User: What surface does this 72-residue minibinder cover on its target, a bacterial HTH cro/C1-type domain-containing protein?

Target: MTEPLPSSSLGPALRRWRLLHRVKQTHAAELLGVAQSTISRWESGTQALLVEERARLERLLGARLEAAADQALARLVEANPQPVHLICDLTHRLLACSPARAAQFGVPLGELLDRSLWPYCSEEILRQEATLEELGWRELLAPPALEFASGANASAIVPIRRSRCRWTRMTLSDGRAVRLVETL

Starting binder: RKLSDEISEKIERLAERMIRIARRIGKKPTEKDIRYFFFRTLDEIDDDDDDDVDVDEQLEAFRRAVRRLLRR

Co-folded model of the target and the binder:
Amino acid sequence: MTEPLPSSSLGPALRRWRLLHRVKQTHAAELLGVAQSTISRWESGTQALLVEERARLERLLGARLEAAADQALARLVEANPQPVHLICDLTHRLLACSPARAAQFGVPLGELLDRSLWPYCSEEILRQEATLEELGWRELLAPPALEFASGANASAIVPIRRSRCRWTRMTLSDGRAVRLVETL
Amino acid sequence: RKLSDEISEKIERLAERMIRIARRIGKKPTEKDIRYFFFRTLDEIDDDDDDDVDVDEQLEAFRRAVRRLLRR
């Protein structure tokens, strides 16, 4: 199951990561196994990412539950009696899921873990995602939670029904962002 | 220290954006908020990566712009 992410979002994220860590484009190229000119074109958006290149960027930039506190957050999500799940805020990869939400999936949870849920967004979720830049979602230290109504999607794999959603951005121990998604 | 006119304009735009968002939220940004916002938007300011980037000067210019706009 291929779950593409808009390649334009990864390029700016790579540039931010590079600048924050004081990594030059040539060093990023070495880390990612590409030419420096490829890094430059990814960051400027003038070259599309191949599937393998996207996967490498997502591994570099995406949130992972590595520290004990991050893993404890995942366990709290997994123990939650309500339909909730945790995704990487950048890649939409599923990191943790409550039993109530997992029971709604049309496939075993293990097939969805570490996979992007982006292909399953409802129209309303796509519209809400598009507003995040104007709201400063990724740029604020502690953005307010967002509540909105979602309509249904057409997926039998990750069904979404008409419901209210709440998004809460959280920061992991290494500074990467995750999103708690609650069905209210 | 001597930021180009282009970079100064970008910093001013980002400060205006941060203030607009802070007013919508109704919360005065702390020094941590200002620093975090700057580094999350650094890719919108720096022309490219070279050795000449003076992130500290850009951060200070951003802080000054934010504080100035807060007083309005």
């Amino acid at each position: 199951m291929t779950e593409p992410l808009p390649s334009s979002s990864l390029g700016p994220a790579l540039r931010r990561w590079r600048l924050l860590h004081r990594v030059k484009q040539t060093h990023a190229a070495e880390l990612l196994g590409v030419a420096q000119s490829t890094i430059s074109r990814w960051e400027s958006g003038t070259q599309a990412l191949l599937v393998e290149e996207r996967a490498r960027l997502e591994r570099l930039l995406g949130a992972r539950l590595e520290a004990a506190a991050d893993q404890a957050l995942a366990r709290l999500v997994e123990a939650n009696p309500q339909p909730v799940h945790l995704i990487c805020d950048l890649t939409h990869r599923l990191l943790a899921c409550s039993p109530a939400r997992a029971a709604q999936f049309g496939v075993p949870l293990g097939e969805l873990l570490d996979r992007s849920l982006w292909p399953y967004c409802s129209e309303e979720i796509l519209r809400q995602e598009a507003t995040l830049e104007e709201l400063g979602w990724r740029e604020l230290l502690a953005p307010p939670a967002l509540e909105f109504a979602s309509g249904a999607n057409a997926s039998a794999i990750v069904p979404i029904r008409r419901s209210r959603c709440r998004w809460t951005r959280m920061t992991l121990s290494d500074g990467r962002a995750v999103r708690l998604v609650e069905t209210l | 220290r001597k930021l180009s006119d282009e970079i100064s304009e970008k910093i001013e735009r980002l400060a205006e954006r941060m203030i607009r968002i802070a007013r919508r939220i109704g919360k005065k940004p702390t020094e941590k908020d200002i620093r975090y916002f700057f580094f999350r938007t650094l890719d919108e300011i720096d022309d490219d990566d070279d050795d000449d980037v003076d992130v500290d000067e850009q951060l200070e210019a951003f802080r000054r712009a934010v504080r100035r706009l807060l007083r309005r």

Reply: It covers two neighboring patches. One is a mostly helical stretch with the target's basic R15, R16 and K24 and hydrophobic L19 and L20. The other runs from E133 to P144, mixing glutamates with leucines, with R169 nearby. The binder meets them with its first two helices and the acidic loop that follows. All structures and outcomes here are model predictions, untested by experiment.

User: Each round mutates the parent, the best design so far. Does R23K weaken the binder?

Reply: No, predicted binding is about equivalent. Neither arginine nor lysine at this helix 1 position keeps steady contact with the target, and the positive charge is preserved. Elsewhere, binder D51 loses its salt bridge to target K24 at no evident cost. The starting design remains the parent.

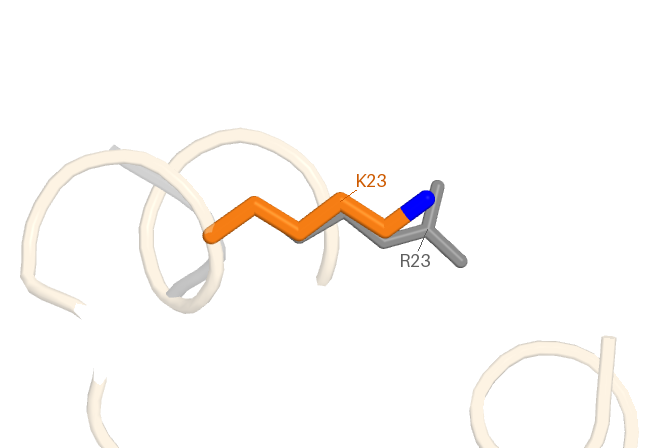
R23K, with the old side chain gray and the new one orange; target residues, blue in these close-ups, are too distant to appear here. Dashes in these pictures mark polar contacts in a single prediction; the text counts only contacts that most of the models share.

User: What would you expect from T41V?

Reply: Expect weaker binding, so threonine stays. Both side chains rest against target E139 from helix 2, but valine replaces a hydroxyl with a methyl, which may suit a charged neighbor less well. Binder R17 also loses its hydrogen bond to the target's E133 backbone, and the D51 salt bridge goes again.

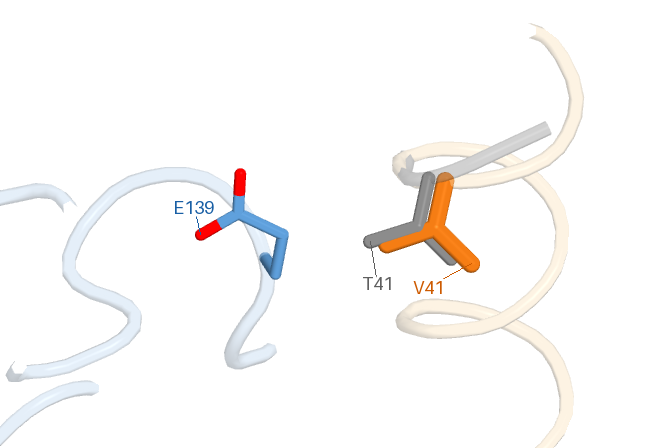
T41V beside target E139.

User: Following Y36W, how does the binder compare with the parent?

Reply: It is predicted to bind far worse. On helix 2, Y36 lies against target E139, L140 and L141 and hydrogen-bonds to R169. With tryptophan, the model finds no reliable binding arrangement. The larger ring lacks tyrosine's hydroxyl and may fit poorly, so being aromatic appears insufficient.

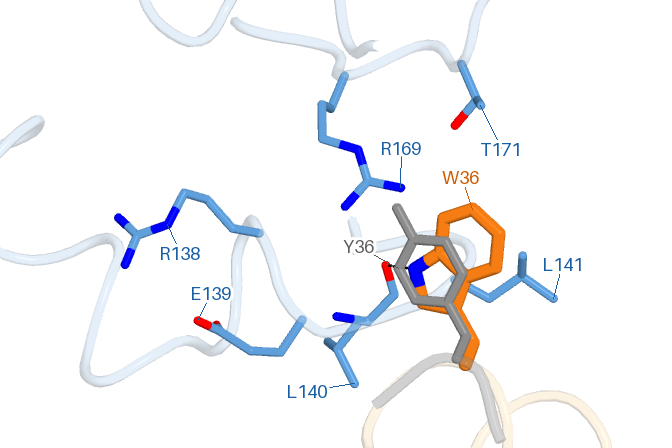
Y36W with target R138 to L141, R169 and T171.

User: Is the binder weaker with Y36D, F37M, R40N and L42F together?

Reply: Yes, far weaker by prediction. All four are on helix 2. Besides Y36's contacts, the parent has F37 and R40 against target E139, R40 hydrogen-bonded to the R138 backbone, and L42 against L19. The variant cannot be placed with confidence. Removing aromatic rings and a positive charge around E139 could explain that, but no single mutation can be blamed.

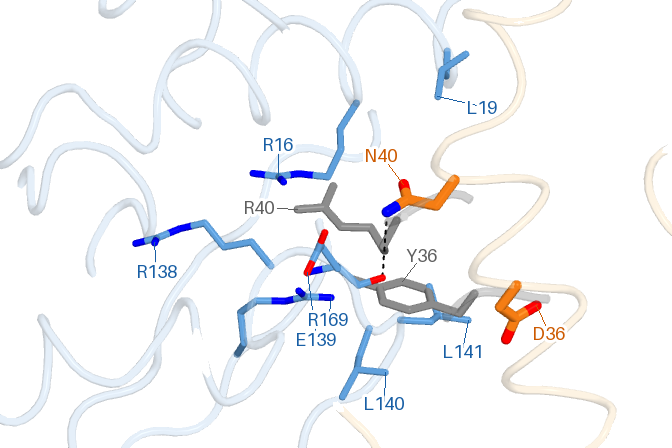
R40N and Y36D with target R16, L19, R138 to L141 and R169.

User: What should I expect if R17H is applied?

Reply: Expect much weaker binding. From helix 1, R17 forms a salt bridge with target E139 and a hydrogen bond to the E133 backbone. The histidine variant has no dependable docked structure. Histidine is shorter and mostly uncharged, so it probably cannot do either job well.

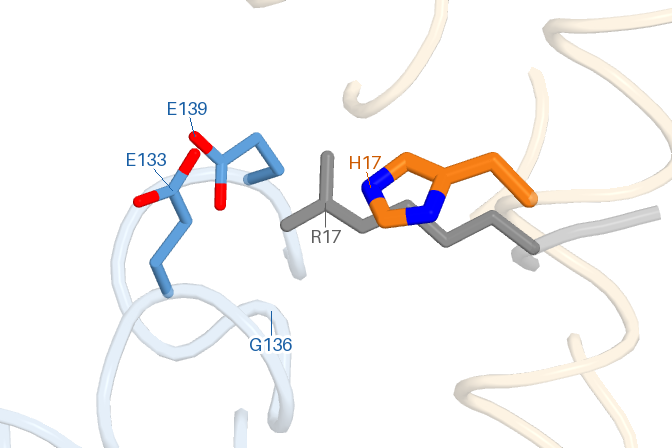
R17H with target E133, G136 and E139.

User: After I25M, F37Y, D47S and D51T, how does it compare?

Reply: It is modelled as binding far worse, with its placement uncertain. In the parent, I25 on helix 1 touches target P144 and F37 touches E139. In the loop, D47's backbone hydrogen-bonds to target R15 and D51 pairs with K24. The set alters packing and removes negative charge near a basic patch, and these effects cannot be separated.

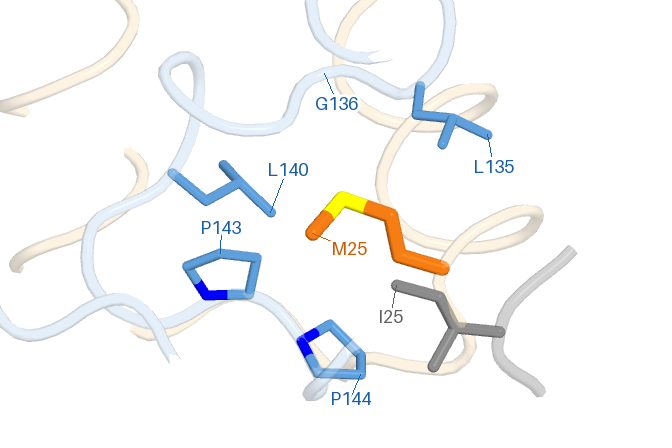
I25M with target L135, G136, L140, P143 and P144.

User: Does A22M make it a weaker binder?

Reply: Not weaker; it is predicted to be much stronger. A22, on helix 1, has no lasting target contact, whereas methionine reaches L140. Its long, flexible, nonpolar side chain probably buries hydrophobic surface that alanine leaves uncovered. The A22M design becomes the parent.

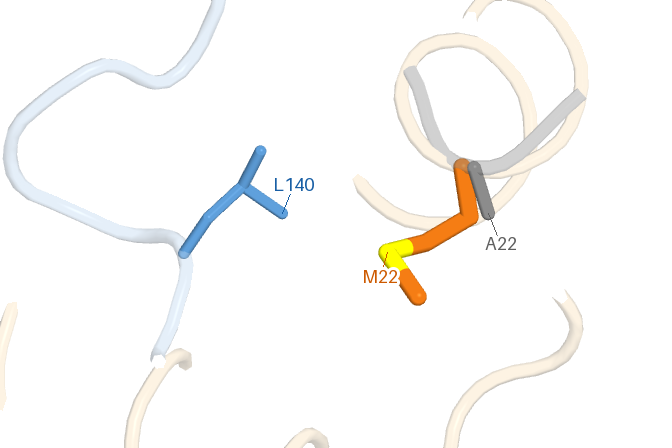
A22M beside target L140.

User: What would you expect from D47R on this parent?

Reply: Weaker binding is likely. In this parent, the loop's D47 only grazes target R15, and arginine makes no steady contact. Reversing the charge near a basic patch could be unfavorable, though so faint a contact explains little. Aspartate stays.

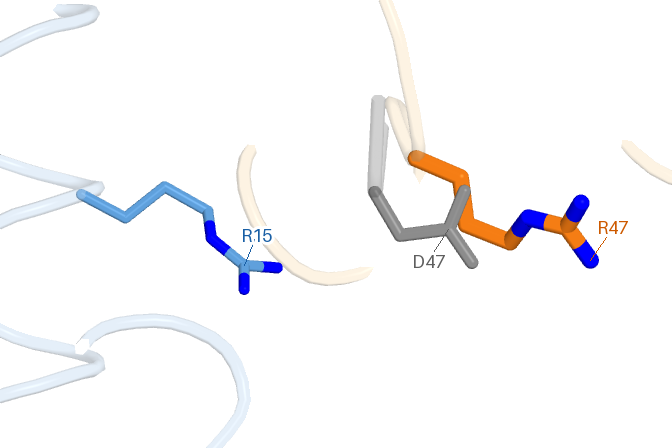
D47R near target R15.

User: Following D49T, how does binding compare?

Reply: It is predicted to be comparable. D49, in the loop, rests against target Q25, while threonine merely brushes R15. Neighboring binder D50 gains hydrogen bonds to the target's Q25 backbone and Q36, which suggests the loop can trade one contact for another. The parent is unchanged.

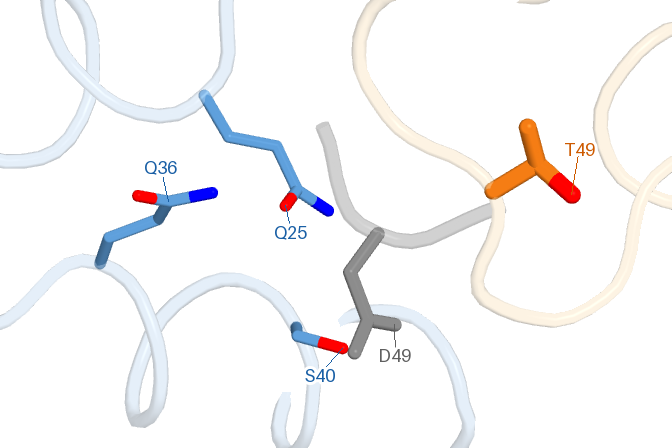
D49T with target Q25, Q36 and S40.

User: Would R40D weaken it?

Reply: Yes, predicted binding is far weaker. R40 lies against target E139 from helix 2, and with aspartate no convincing complex emerges. In the starting design, R40 also sits near the like-charged target R16, so an acid might look attractive. But aspartate is much shorter and brings negative charge toward E139, which probably matters more.

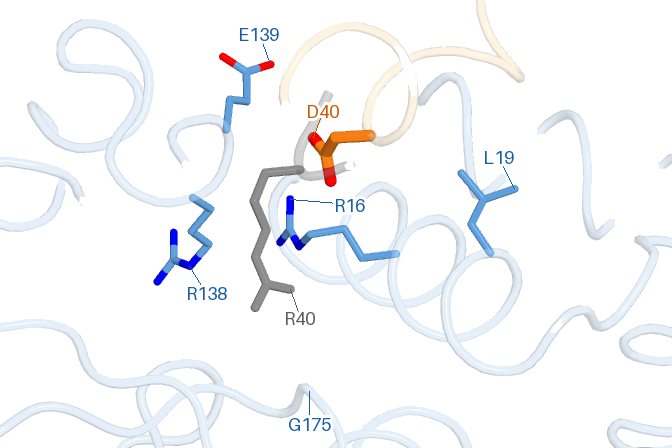
R40D with target R16, L19, R138, E139 and G175.

User: What do you expect with D48E?

Reply: Expect roughly unchanged binding. This loop residue hydrogen-bonds to target R15 through its backbone both before and after, so side-chain length plausibly matters little. The mutation is not carried forward.

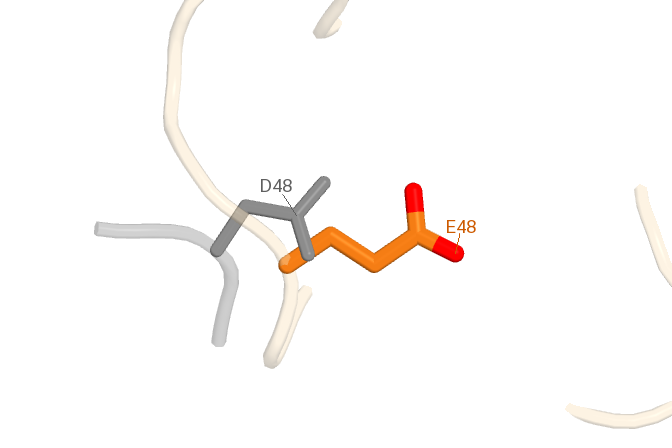
D48E, with no target residue near enough to be drawn.

User: With I21L, E44R, D47R and D48T, how does it compare with the parent?

Reply: It is predicted to bind better. On helix 2, E44 sits near the like-charged target E139, and arginine turns that into a salt bridge. On helix 1, leucine keeps isoleucine's packing against target L135, G136 and L140. In the loop, T48 keeps the backbone bond to R15, and R47 skims R15 and S44. Binder D33 also gains contact with target L141.

The charge reversal at 44 is an appealing explanation, but nothing isolates it, and D47R alone was unfavorable. All four mutations join M22 in the new parent.

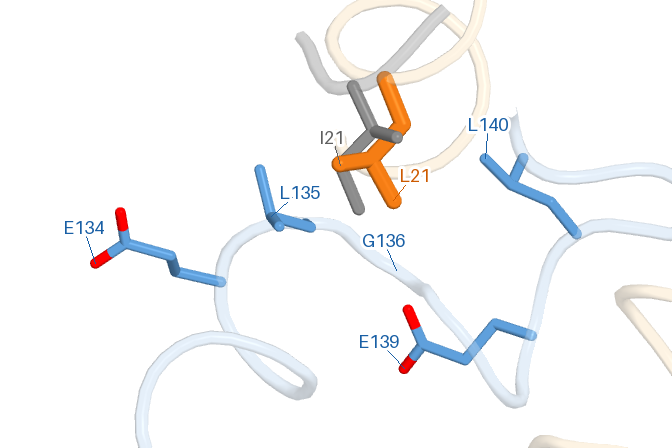
I21L with target E134, L135, G136, E139 and L140.

User: Do R17K, L21R, D43S and R47G make it weaker?

Reply: Yes, far weaker in the model. K17 loses arginine's links to target E133 and E139. R21 pairs with E139 and bonds to the E133 and E134 backbones, but gives up L140. On helix 2, S43 keeps only R15, losing aspartate's contact with P12 and salt bridge to R16, while G47 has no steady contact. Binder R40 also loses its bond to the target's R138 backbone. The new polar contacts, including binder R44 with target E133, apparently cannot offset these losses.

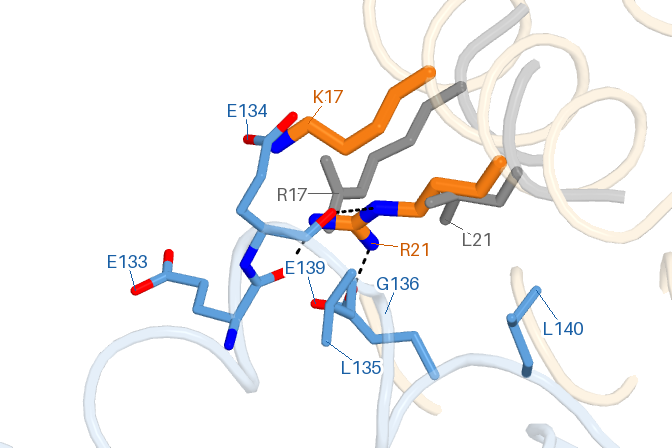
L21R and R17K with target E133 to G136, E139 and L140.

User: What would you expect if D50N were applied?

Reply: Expect about the same binding. In this parent, D50 has no stable target partner, and asparagine only just reaches R15. This loop charge seems dispensable, but removing it brings no gain, so the parent stays.

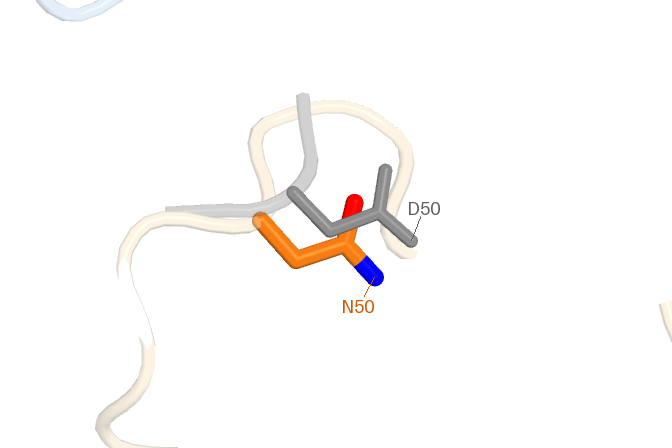
D50N, with no target residue close enough to appear.

User: Following L21Y, K32V, D43E and D51N, how does it compare?

Reply: It is predicted to bind far worse. Y21 keeps leucine's partners, adds target E134, and hydrogen-bonds to E139 and the E133 backbone. On helix 2, V32 settles against L141, which lysine hardly reaches, and E43 keeps aspartate's contacts. N51 stays against K24 but loses a salt bridge to target R18.

That loss, or strain from the bulky tyrosine, might contribute, but the contacts do not explain so large a drop. A design can touch more of the target and still fare worse.

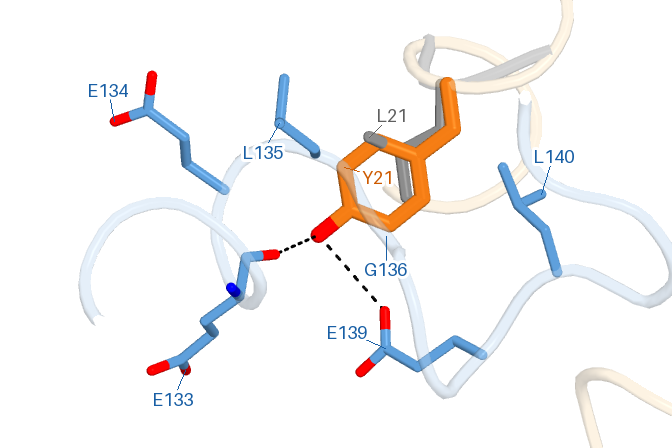
L21Y with target E133 to G136, E139 and L140.

User: Is it weaker with M22F, Y36L, F37Y and L42G?

Reply: Yes, predicted binding is much weaker, and the binder shifts on the target. F22 still meets target L140, and Y37 adds a hydrogen bond to E139. But L36 barely reaches L141 and loses tyrosine's other partners. G42 gives up packing on L19 for a backbone bond to R15, and glycine may also destabilize helix 2. Binder L21 and F39 come off target L140 and L20, respectively. The lost packing probably outweighs the new contacts.

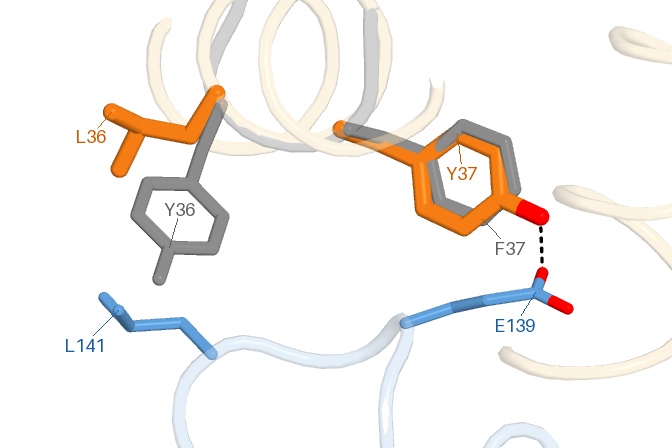
Y36L and F37Y with target E139 and L141, the old binder overlaid on the new pose.

User: What would you expect from Y36E, R47S, D49L and D51E?

Reply: Weaker binding is expected. E36 keeps only target L141, losing E139, L140 and R169. In the loop, S47 still brushes R15, L49 trades a hydrogen bond to target S40 for a faint touch on L19, and E51 loses R18 and K24. Losing the tyrosine is a plausible cause, though the loop mutations may share responsibility.

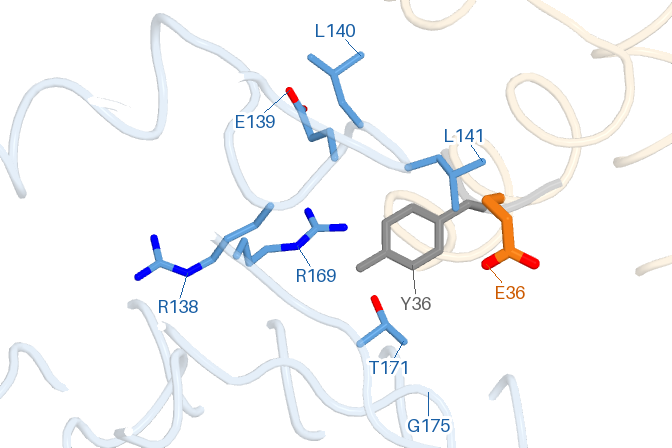
Y36E with target R138 to L141, R169, T171 and G175.

User: After R17E, L21M, Y36K and F37Y, how does it compare?

Reply: It is predicted to bind far worse, with no trustworthy placement. R17E replaces a salt-bridge partner of target E139 with a like charge, and Y36K removes the ring and puts a positive charge near target R169. Either could be costly. Any effect of L21M beside target L135, or F37Y beside E139, cannot be separated out.

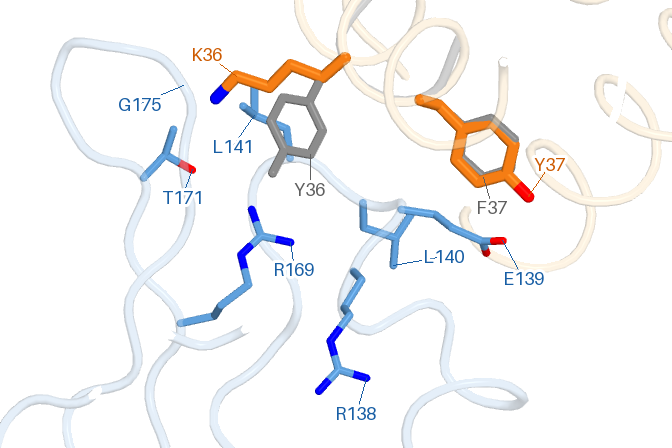
Y36K and F37Y overlaid on the parent's pose, with target R138 to L141, R169, T171 and G175.

User: Which design is best overall?

Reply: The one carrying I21L, A22M, E44R, D47R and D48T. It has a confidently modelled interface and is predicted to bind far better than the start.

Final binder: RKLSDEISEKIERLAERMIRLMRRIGKKPTEKDIRYFFFRTLDRIDRTDDDDVDVDEQLEAFRRAVRRLLRR

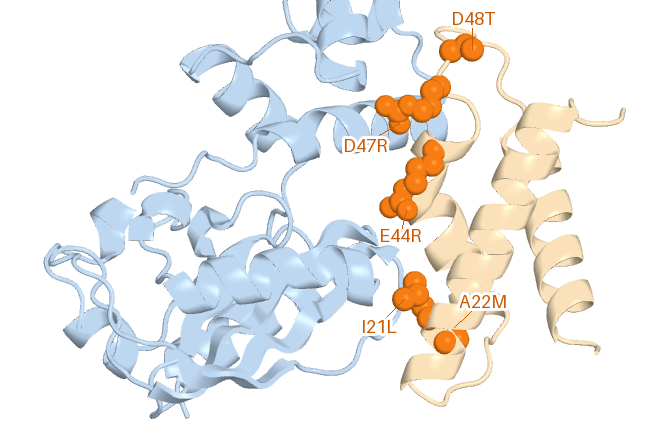
The whole final complex, with the target pale blue, the binder pale orange and side chains that differ from the start as orange spheres.

User: What does this target want from a binder?

Reply: The predictions favor positive charge around target E139 and nonpolar packing beside it. That means arginine at binder positions 17 and 40, and probably 44, with tyrosine at 36 spanning target E139 to L141 and R169. Methionine at 22, against target L140, gives the clearest single gain. Leucine or isoleucine suits 21, and threonine is preferred to valine at 41.

At the other patch, the favored design holds binder F39 and L42 against target L20 and L19, with D43 paired to R16, though none of these is varied alone. Binder position 23 and loop positions 48 to 50 tolerate the mild substitutions tried.

The predictions argue against replacing Y36, even with another aromatic, and against shortening or reversing the charge of R17 or R40. They also warn against trading hydrophobic packing for extra polar contacts, which here appears only in combinations that fare far worse.